A minibinder against an actinomycete NADPH:quinone reductase

A tryptophan on a short strand is the landmark of this site on NADPH:quinone reductase from Actinomycetes. It lies between arginines, and the site continues across a second strand to a largely nonpolar patch. All structures and outcomes described here are computed, and none rests on a measured affinity.

The target sequence is: MRAVIQNSFGGPEVLRTVETERPTPLAAEVLVRVHASAVNPVDVAVRSGAFPLLGEPPFGVGWDISGVVEEAGPGARFAVGEEVYGMPFFPRAATGYADYVAVPSRQVARKPASLDHVHAAALPSPRSPRGRAWWTRPGSVRATAS

The starting binder, of 70 residues, is: SDEGVEDLREVAREIRAEGPSPNEPVTVGMEIDSVEEMLELLREAARQFELMPNVNLEVVFIWRDSLPSQ

A model of the two together, with the target as the first chain:
């Protein structure tokens, strides 16, 4: 699988893609196929070394994930095909900017079916106005729920 | 990749023009096809955070292959 790591602190240029083995979930773990991941100013501060939450590189960055359970270990809380989201391993490294993440099933929650970023991205029309980028704030979410 | 980066810049210009308060969470959604594209957009998102330090901004990458039909 592909994942994003950093070998040193610095600007955005320190980020690298790597090819690595797809993880296998252990007992009580799920393997999540990542459908969405997020970046915020905290992630940037960790990369730059302004907030050395993970200690020294090398490490994987990204915690905020949403996705689908691809595999479930014995005793996992979710079945294959369930949608989940969370910040697994926080504040330890999660390597959330990757194709897959293997995580303890108690560290994610079932994603609500009502609406989320994945649901918004799955709009049924080829005439979707958002193109490749769009933005919202809490007021606009209520306006689009109809 | 240049289209995705340009789209993010355009959305960022719209956000700056609206002038949301520091207490308003703002979410940008970006559709991606690969980890390599996500890396390019992570770099651009970092630049946008520096340009808008007073906006409570998050960028969400959404895998296009996660959509119901291809």
């Amino acid at each position: 699988m592909r994942a994003v790591i950093q070998n040193s602190f610095g600007g955005p240029e320190v980020l690298r893609t790597v090819e690595t083995e797809r993880p296998t979930p252990l007992a009580a773990e799920v393997l999540v196929r990542v459908h969405a991941s997020a970046v915020n100013p905290v992630d940037v501060a960790v990369r730059s070394g302004a907030f050395p939450l993970l200690g020294e590189p090398p490490f994987g960055v990204g915690w905020d994930i949403s996705g689908v359970v691809e595999e479930a270990g014995p005793g996992a809380r979710f079945a294959v095909g369930e949608e989940v989201y969370g910040m697994p391993f926080f504040p330890r490294a999660a390597t959330g900017y990757a194709d897959y993440v293997a995580v303890p099933s108690r560290q994610v929650a079932r994603k609500p079916a009502s609406l989320d970023h994945v649901h918004a991205a799955a709009l049924p029309s080829p005439r979707s106005p958002r193109g490749r980028a769009w933005w919202t704030r809490p007021g606009s979410v209520r306006a689009t729920a109809s | 990749s240049d289209e995705g980066v340009e789209d993010l810049r355009e959305v960022a210009r719209e956000i700056r023009a609206e002038g949301p308060s520091p207490n308003e969470p703002v979410t940008v959604g970006m559709e991606i096809d690969s980890v390599e594209e996500m890396l390019e957009l992570l770099r651009e998102a970092a630049r946008q955070f520096e340009l808008m330090p007073n906006v409570n901004l998050e960028v969400v990458f959404i895998w296009r292959d996660s959509l119901p039909s291809q």

The binder's first helix rests on that tryptophan, target Trp135. Its two strands pair with the target backbone, the first along Arg132 to Thr136 and the second along His35 to Val39, while its second helix covers target Leu15 and Tyr97. Every mutation is in the binder, and each trial starts from, and is compared with, the best design so far.

The first trial, with phenylalanine in place of Pro25, aspartate in place of Glu36 and methionine in place of Leu57, appears in the prediction to improve binding. The shorter Asp36, on the second helix, keeps the salt bridge to target Arg2 and adds a hydrogen bond to target Thr17. Phe25 gives up the proline's packing on target Pro138, and position 57 remains peripheral. The hydrogen bond is a plausible cause, though untested alone. All three mutations are carried forward.

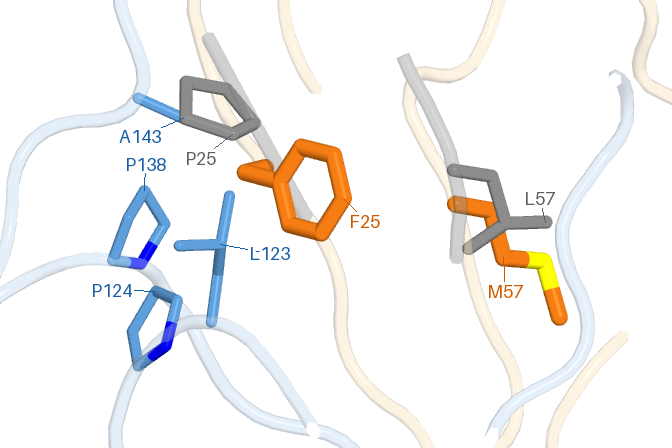
Phenylalanine for Pro25 and methionine for Leu57 near target Leu123 and Pro138, with old side chains gray, new ones orange and target residues blue. These views use one predicted model apiece and draw its polar contacts as dashes; some don't hold up in repeat predictions, and the text doesn't count them.

Valine in place of Leu42, on the second helix, is predicted to weaken binding. Leucine reaches target Val4, Val39 and Tyr97, whereas valine meets only Tyr97, probably leaving this nonpolar patch less well filled.

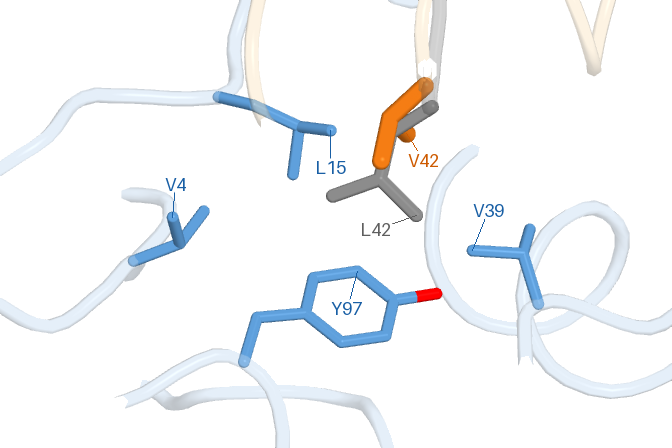
Valine for Leu42, with target Val4, Val39 and Tyr97.

For tyrosine in place of Glu18, tryptophan in place of Phe25, threonine in place of Asp36 and aspartate in place of Glu58, predicted binding worsens greatly. Tyr18 moves from target Trp135 to Trp134 and cannot keep the salt bridge to target Arg137. Thr36 loses target Arg2 and Thr17, while Trp25 and Asp58 only graze the surface. Removing two acids that face arginines is a likely cost.

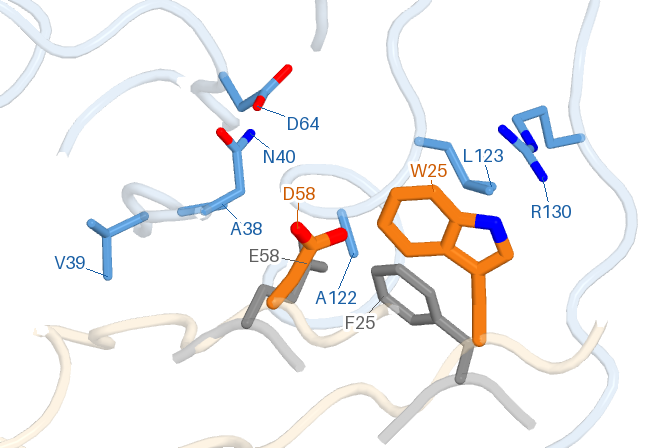
Tryptophan for Phe25 and aspartate for Glu58, with target Asn40, Asp64 and Arg130.

The variant with alanine in place of Asp7, proline in place of both Phe25 and Trp63, and leucine in place of Met57 is computed to be a much weaker binder, with no reliable placement on the target. Two of these mutations restore starting residues, and Asp7 makes little contact. Suspicion falls on Pro63, since Trp63 pairs with the backbone of target His35 and proline lacks the amide hydrogen used in strand pairing.

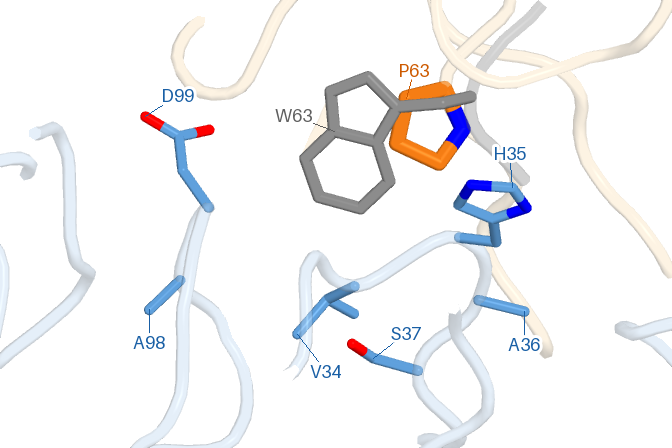
Proline for Trp63, with target Val34 and His35.

Isoleucine in place of Leu39 probably makes a far worse binder, according to the model. Leucine packs against target Val4, Leu15, Arg16 and Thr17. Its isomer loses Thr17, and further along the second helix Ala46 leaves target Pro12. Branching close to the backbone may disturb how the helix sits, although the penalty is large for such modest contact changes.

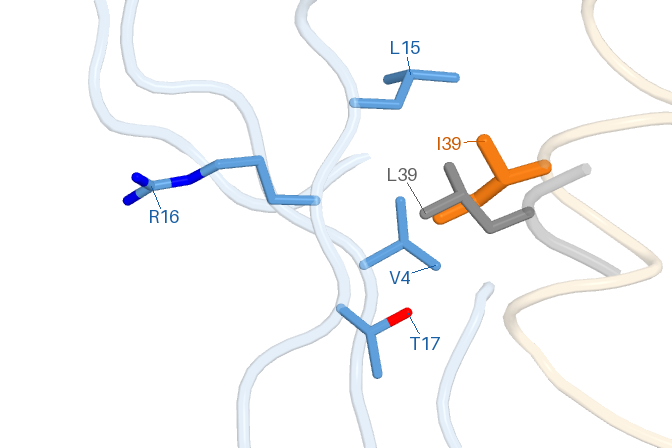
Isoleucine for Leu39, with target Val4, Leu15, Arg16 and Thr17.

With tyrosine in place of Gly4, Leu8 and Glu24, and leucine in place of Gly29, the design is expected to bind far worse. Glu24 had formed a salt bridge with target Arg137, and Gly29 had paired with the backbone of target Trp134. The model finds no dependable arrangement for the complex, so the damage cannot be traced to one mutation.

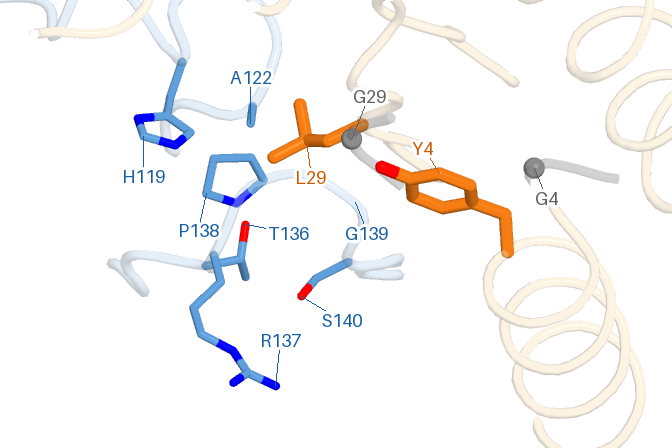
Leucine for Gly29 and tyrosine for Gly4, with target His119, Thr136 and Arg137.

Lysine in place of Ser1, threonine in place of Val26, and asparagine in place of both Arg43 and Ser66 appear to impair modelled binding severely, again leaving the docking uncertain. Arg43 had hydrogen-bonded to the backbone of target Pro12 and Leu15, probably beyond asparagine's reach. Ser66 had rested on target His35, and the other two residues were marginal.

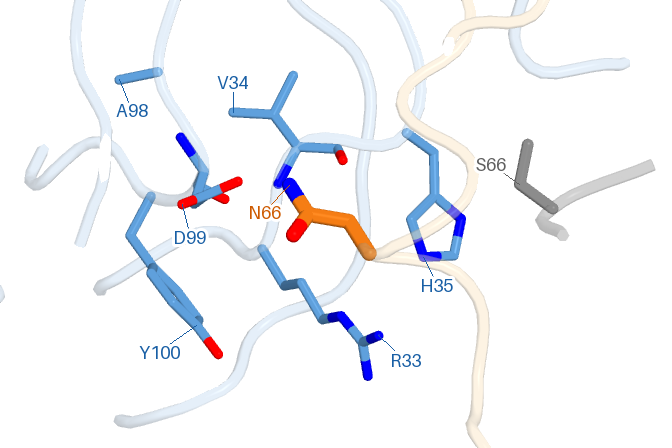
Asparagine for Ser66 near target His35, with the variant laid onto the earlier design's pose.

Leucine in place of Phe49, methionine in place of Glu58 and tyrosine in place of Phe61 sharply weaken predicted binding, and no credible complex emerges. Both phenylalanines had packed on target Val39, and Glu58 on target Asn40. A hydroxyl at position 61 may be unwelcome in nonpolar surroundings, but this remains conjecture.

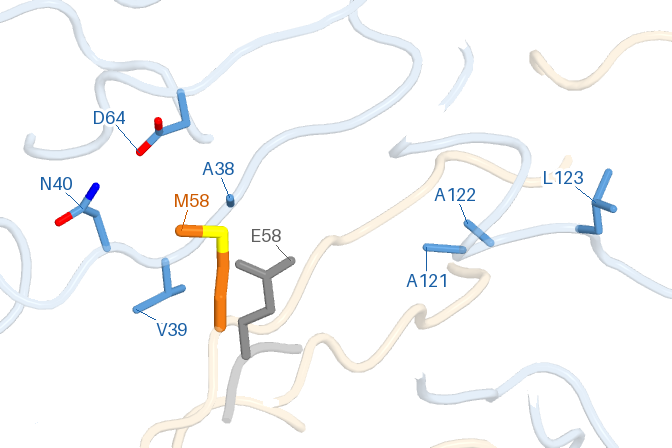
Methionine for Glu58, with target Asn40, Asp64 and Ala122.

For aspartate in place of both Ser1 and Glu18, phenylalanine in place of Leu42 and isoleucine in place of Phe61, the computed result is much worse binding, without a trustworthy pose. Phe42 might crowd target Val39 and Tyr97, and Asp18 might fall short of target Arg137. Neither explanation is tested separately.

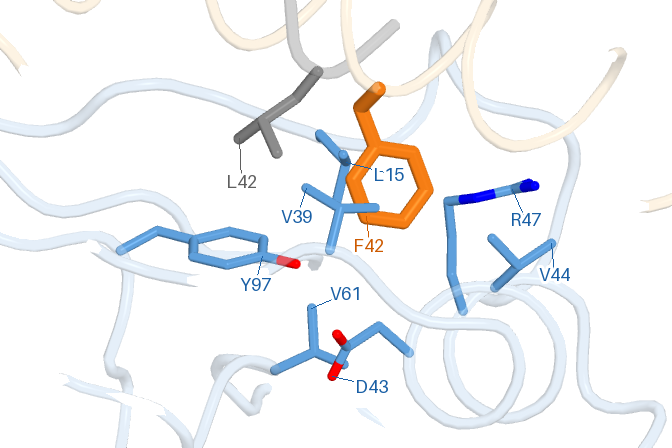
Phenylalanine for Leu42, with target Leu15, Val39 and Tyr97.

The variant with lysine in place of Trp63 is a roughly equivalent binder in the prediction. Lysine keeps the backbone pairing with target His35 and trades packing on target Val34 for a salt bridge to target Asp99. Together with the proline trial, this suggests that the backbone matters more here than the ring. The mutation is not kept.

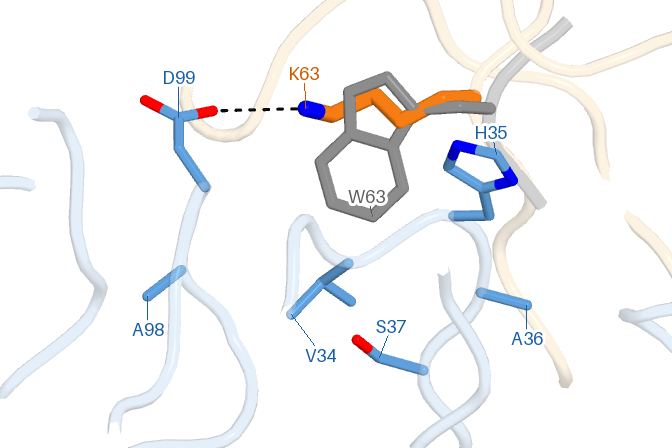
Lysine for Trp63, with target Val34, His35 and Asp99.

Lysine in place of Gly29, on the first strand, is probably neutral for predicted binding. The backbone hydrogen bond to target Trp134 survives, and the new side chain lies against that residue. There seems to be room beyond glycine, but the best design so far stands.

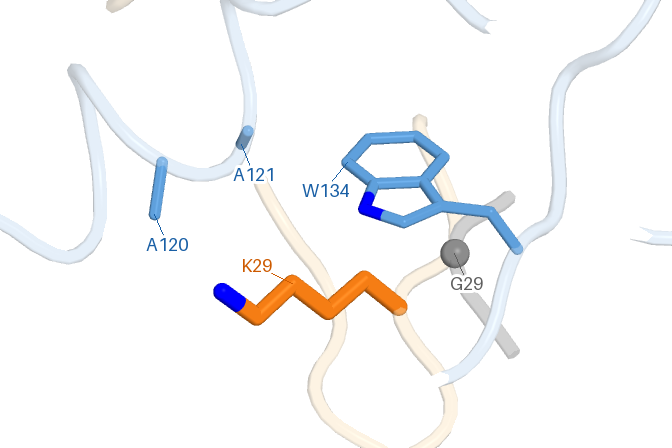
Lysine for Gly29, with target Ala120, Ala121 and Trp134.

With proline in place of Glu18, tryptophan in place of Val28 and asparagine in place of Glu31, the design is expected to bind much worse. Trp28 gains packing on target Trp135 and Thr136, but Pro18 loses Trp135 and Arg137. The binder shifts, and positions 29 and 31 no longer pair with target Trp134 and Arg132. The added packing apparently cannot repay these losses.

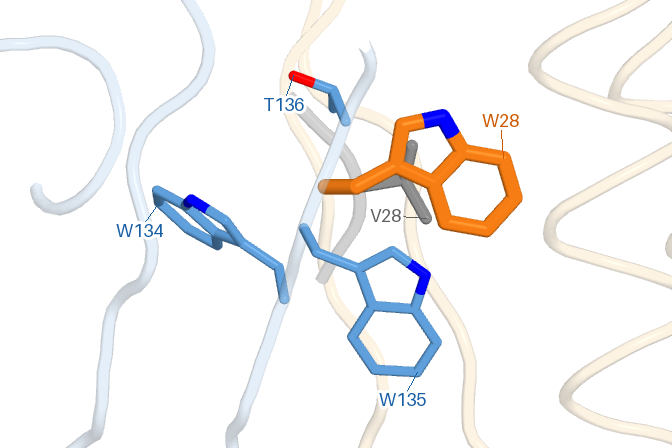
Tryptophan for Val28, with target Trp134, Trp135 and Thr136.

Lysine in place of Gly29, Arg43 and Glu58, together with valine in place of Leu42, appears to improve computed binding. Glu58, on the second strand, sat near the like charge of target Asp64, and Lys58 forms a salt bridge there instead. Lys43 keeps its packing on target Pro12 but loses the arginine's hydrogen bonds. Lys29 meets target Val118 in place of pairing with Trp134, and Val42 touches target Val39 and Tyr97. Since Lys29 alone is neutral and Val42 alone unfavorable, the charge reversal is the likeliest, though unproven, cause. All four mutations are carried forward.

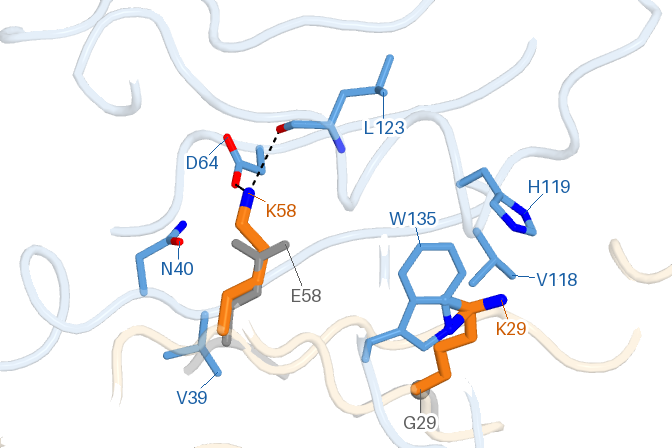
Lysine for Glu58 and for Gly29, with target Asn40, Asp64 and Val118.

Leucine in place of both Phe61 and Ile62, with glutamate in place of Leu67, weakens predicted binding. The leucines preserve contacts with target Ser37, Val39 and Val118, and position 67 stays clear of the target. Local contacts thus explain little, although the distant Asp36 loses its salt bridge to target Arg2.

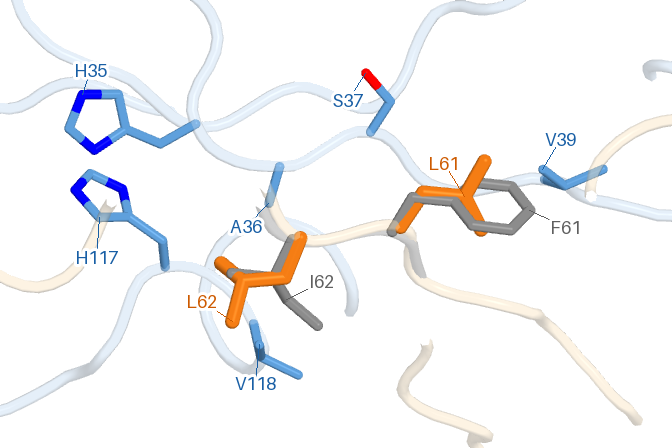
Leucine for Phe61 and for Ile62, with target Ser37, Val39 and Val118.

With asparagine in place of Met38, isoleucine in place of Val42, valine in place of Ala46 and methionine in place of Phe49, modelled binding holds about level. Val46 gains packing on target Pro12 and Val44, and Met49 keeps the phenylalanine's partners. However, Asn38 leaves target Tyr97, Ile42 loses target Val39, and as the binder shifts Asp36 loses target Arg2 and Thr17. Gains and losses may cancel, and the set is not kept.

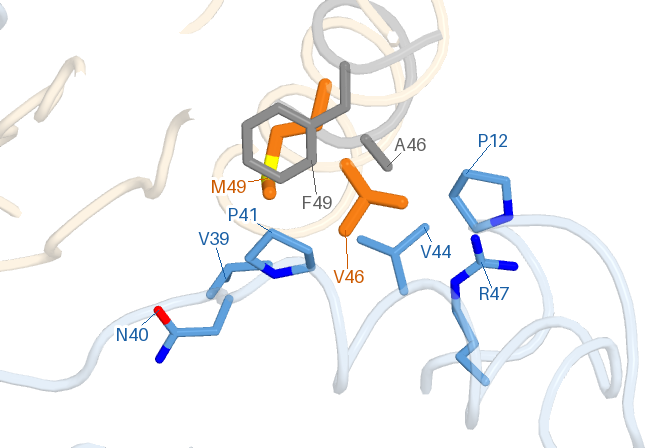
Methionine for Phe49 and valine for Ala46, with target Pro12, Pro41 and Val44.

The variant with only methionine in place of Phe49 is predicted to be a stronger binder. Both side chains pack on target Val39, Asn40, Pro41 and Val44, so direct contacts do not explain the gain. Flexible methionine may let the second helix settle, since Ala46 now meets target Pro12 and Glu50 meets target Val44. This mutation is carried forward.

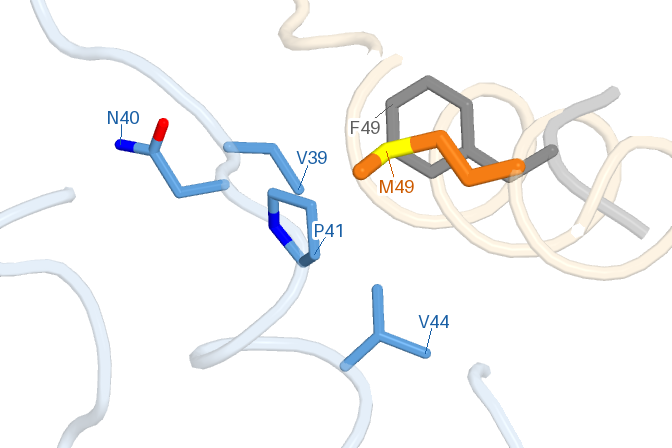
Methionine for Phe49, with target Val39, Asn40, Pro41 and Val44.

Tryptophan in place of Val26, isoleucine in place of Met30, aspartate in place of Leu39 and glutamine in place of Glu50 probably give a far worse binder, by the prediction. Trp26 and Ile30 add packing on target Arg137 and Arg132, respectively. Asp39, however, scarcely reaches the surface around target Leu15, and Gln50 reduces a salt bridge with target Arg47 to a hydrogen bond. Given the isoleucine result, losing Leu39 is the leading suspect.

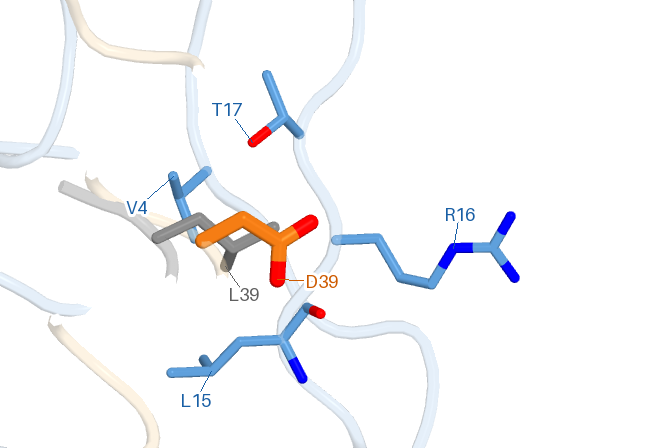
Aspartate for Leu39, with target Val4, Leu15, Arg16 and Thr17.

The best design overall carries Phe25, Lys29, Asp36, Val42, Lys43, Met49, Met57 and Lys58. Its interface is modelled with confidence, and it is predicted to bind far better than the start.

Its sequence is: SDEGVEDLREVAREIRAEGPSPNEFVTVKMEIDSVDEMLELVKEAARQMELMPNVNMKVVFIWRDSLPSQ

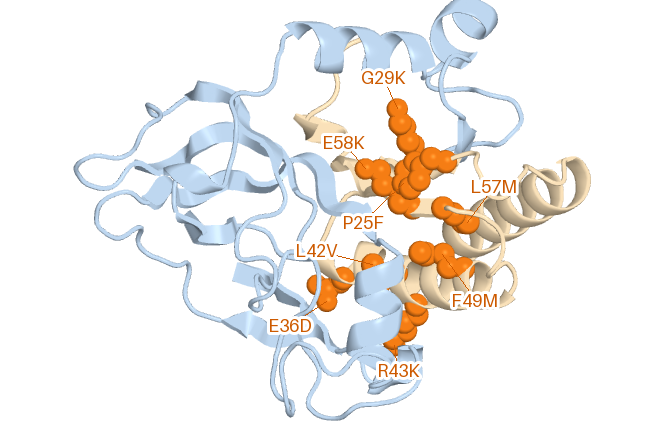
The final complex, with the target pale blue, the binder pale orange and side chains that differ from the start as orange spheres.

The predictions favor a binder that pairs its backbone with both target strands, through positions 27, 29 and 31 on one side and 59, 61 and 63 on the other. The side chains at 29 and 63 have some freedom. Nonpolar residues at 11, 15 and 26 cover target Trp135. On the second helix, the clearest preferences are leucine at 39, against target Val4 and Leu15, and methionine at 49, against target Pro41 and Val44, with an aliphatic residue at 42 meeting target Tyr97.

Around this packing, the favored charges complement the target's: binder acids at 18 and 24 for Arg137, at 36 for Arg2 and at 50 for Arg47, and lysine at 58 for Asp64, though none of these is tested alone. The predictions argue against isoleucine at 39 and, less directly, against aspartate there, proline in a pairing strand, replacing Phe61, and giving up the acids that face the target's arginines.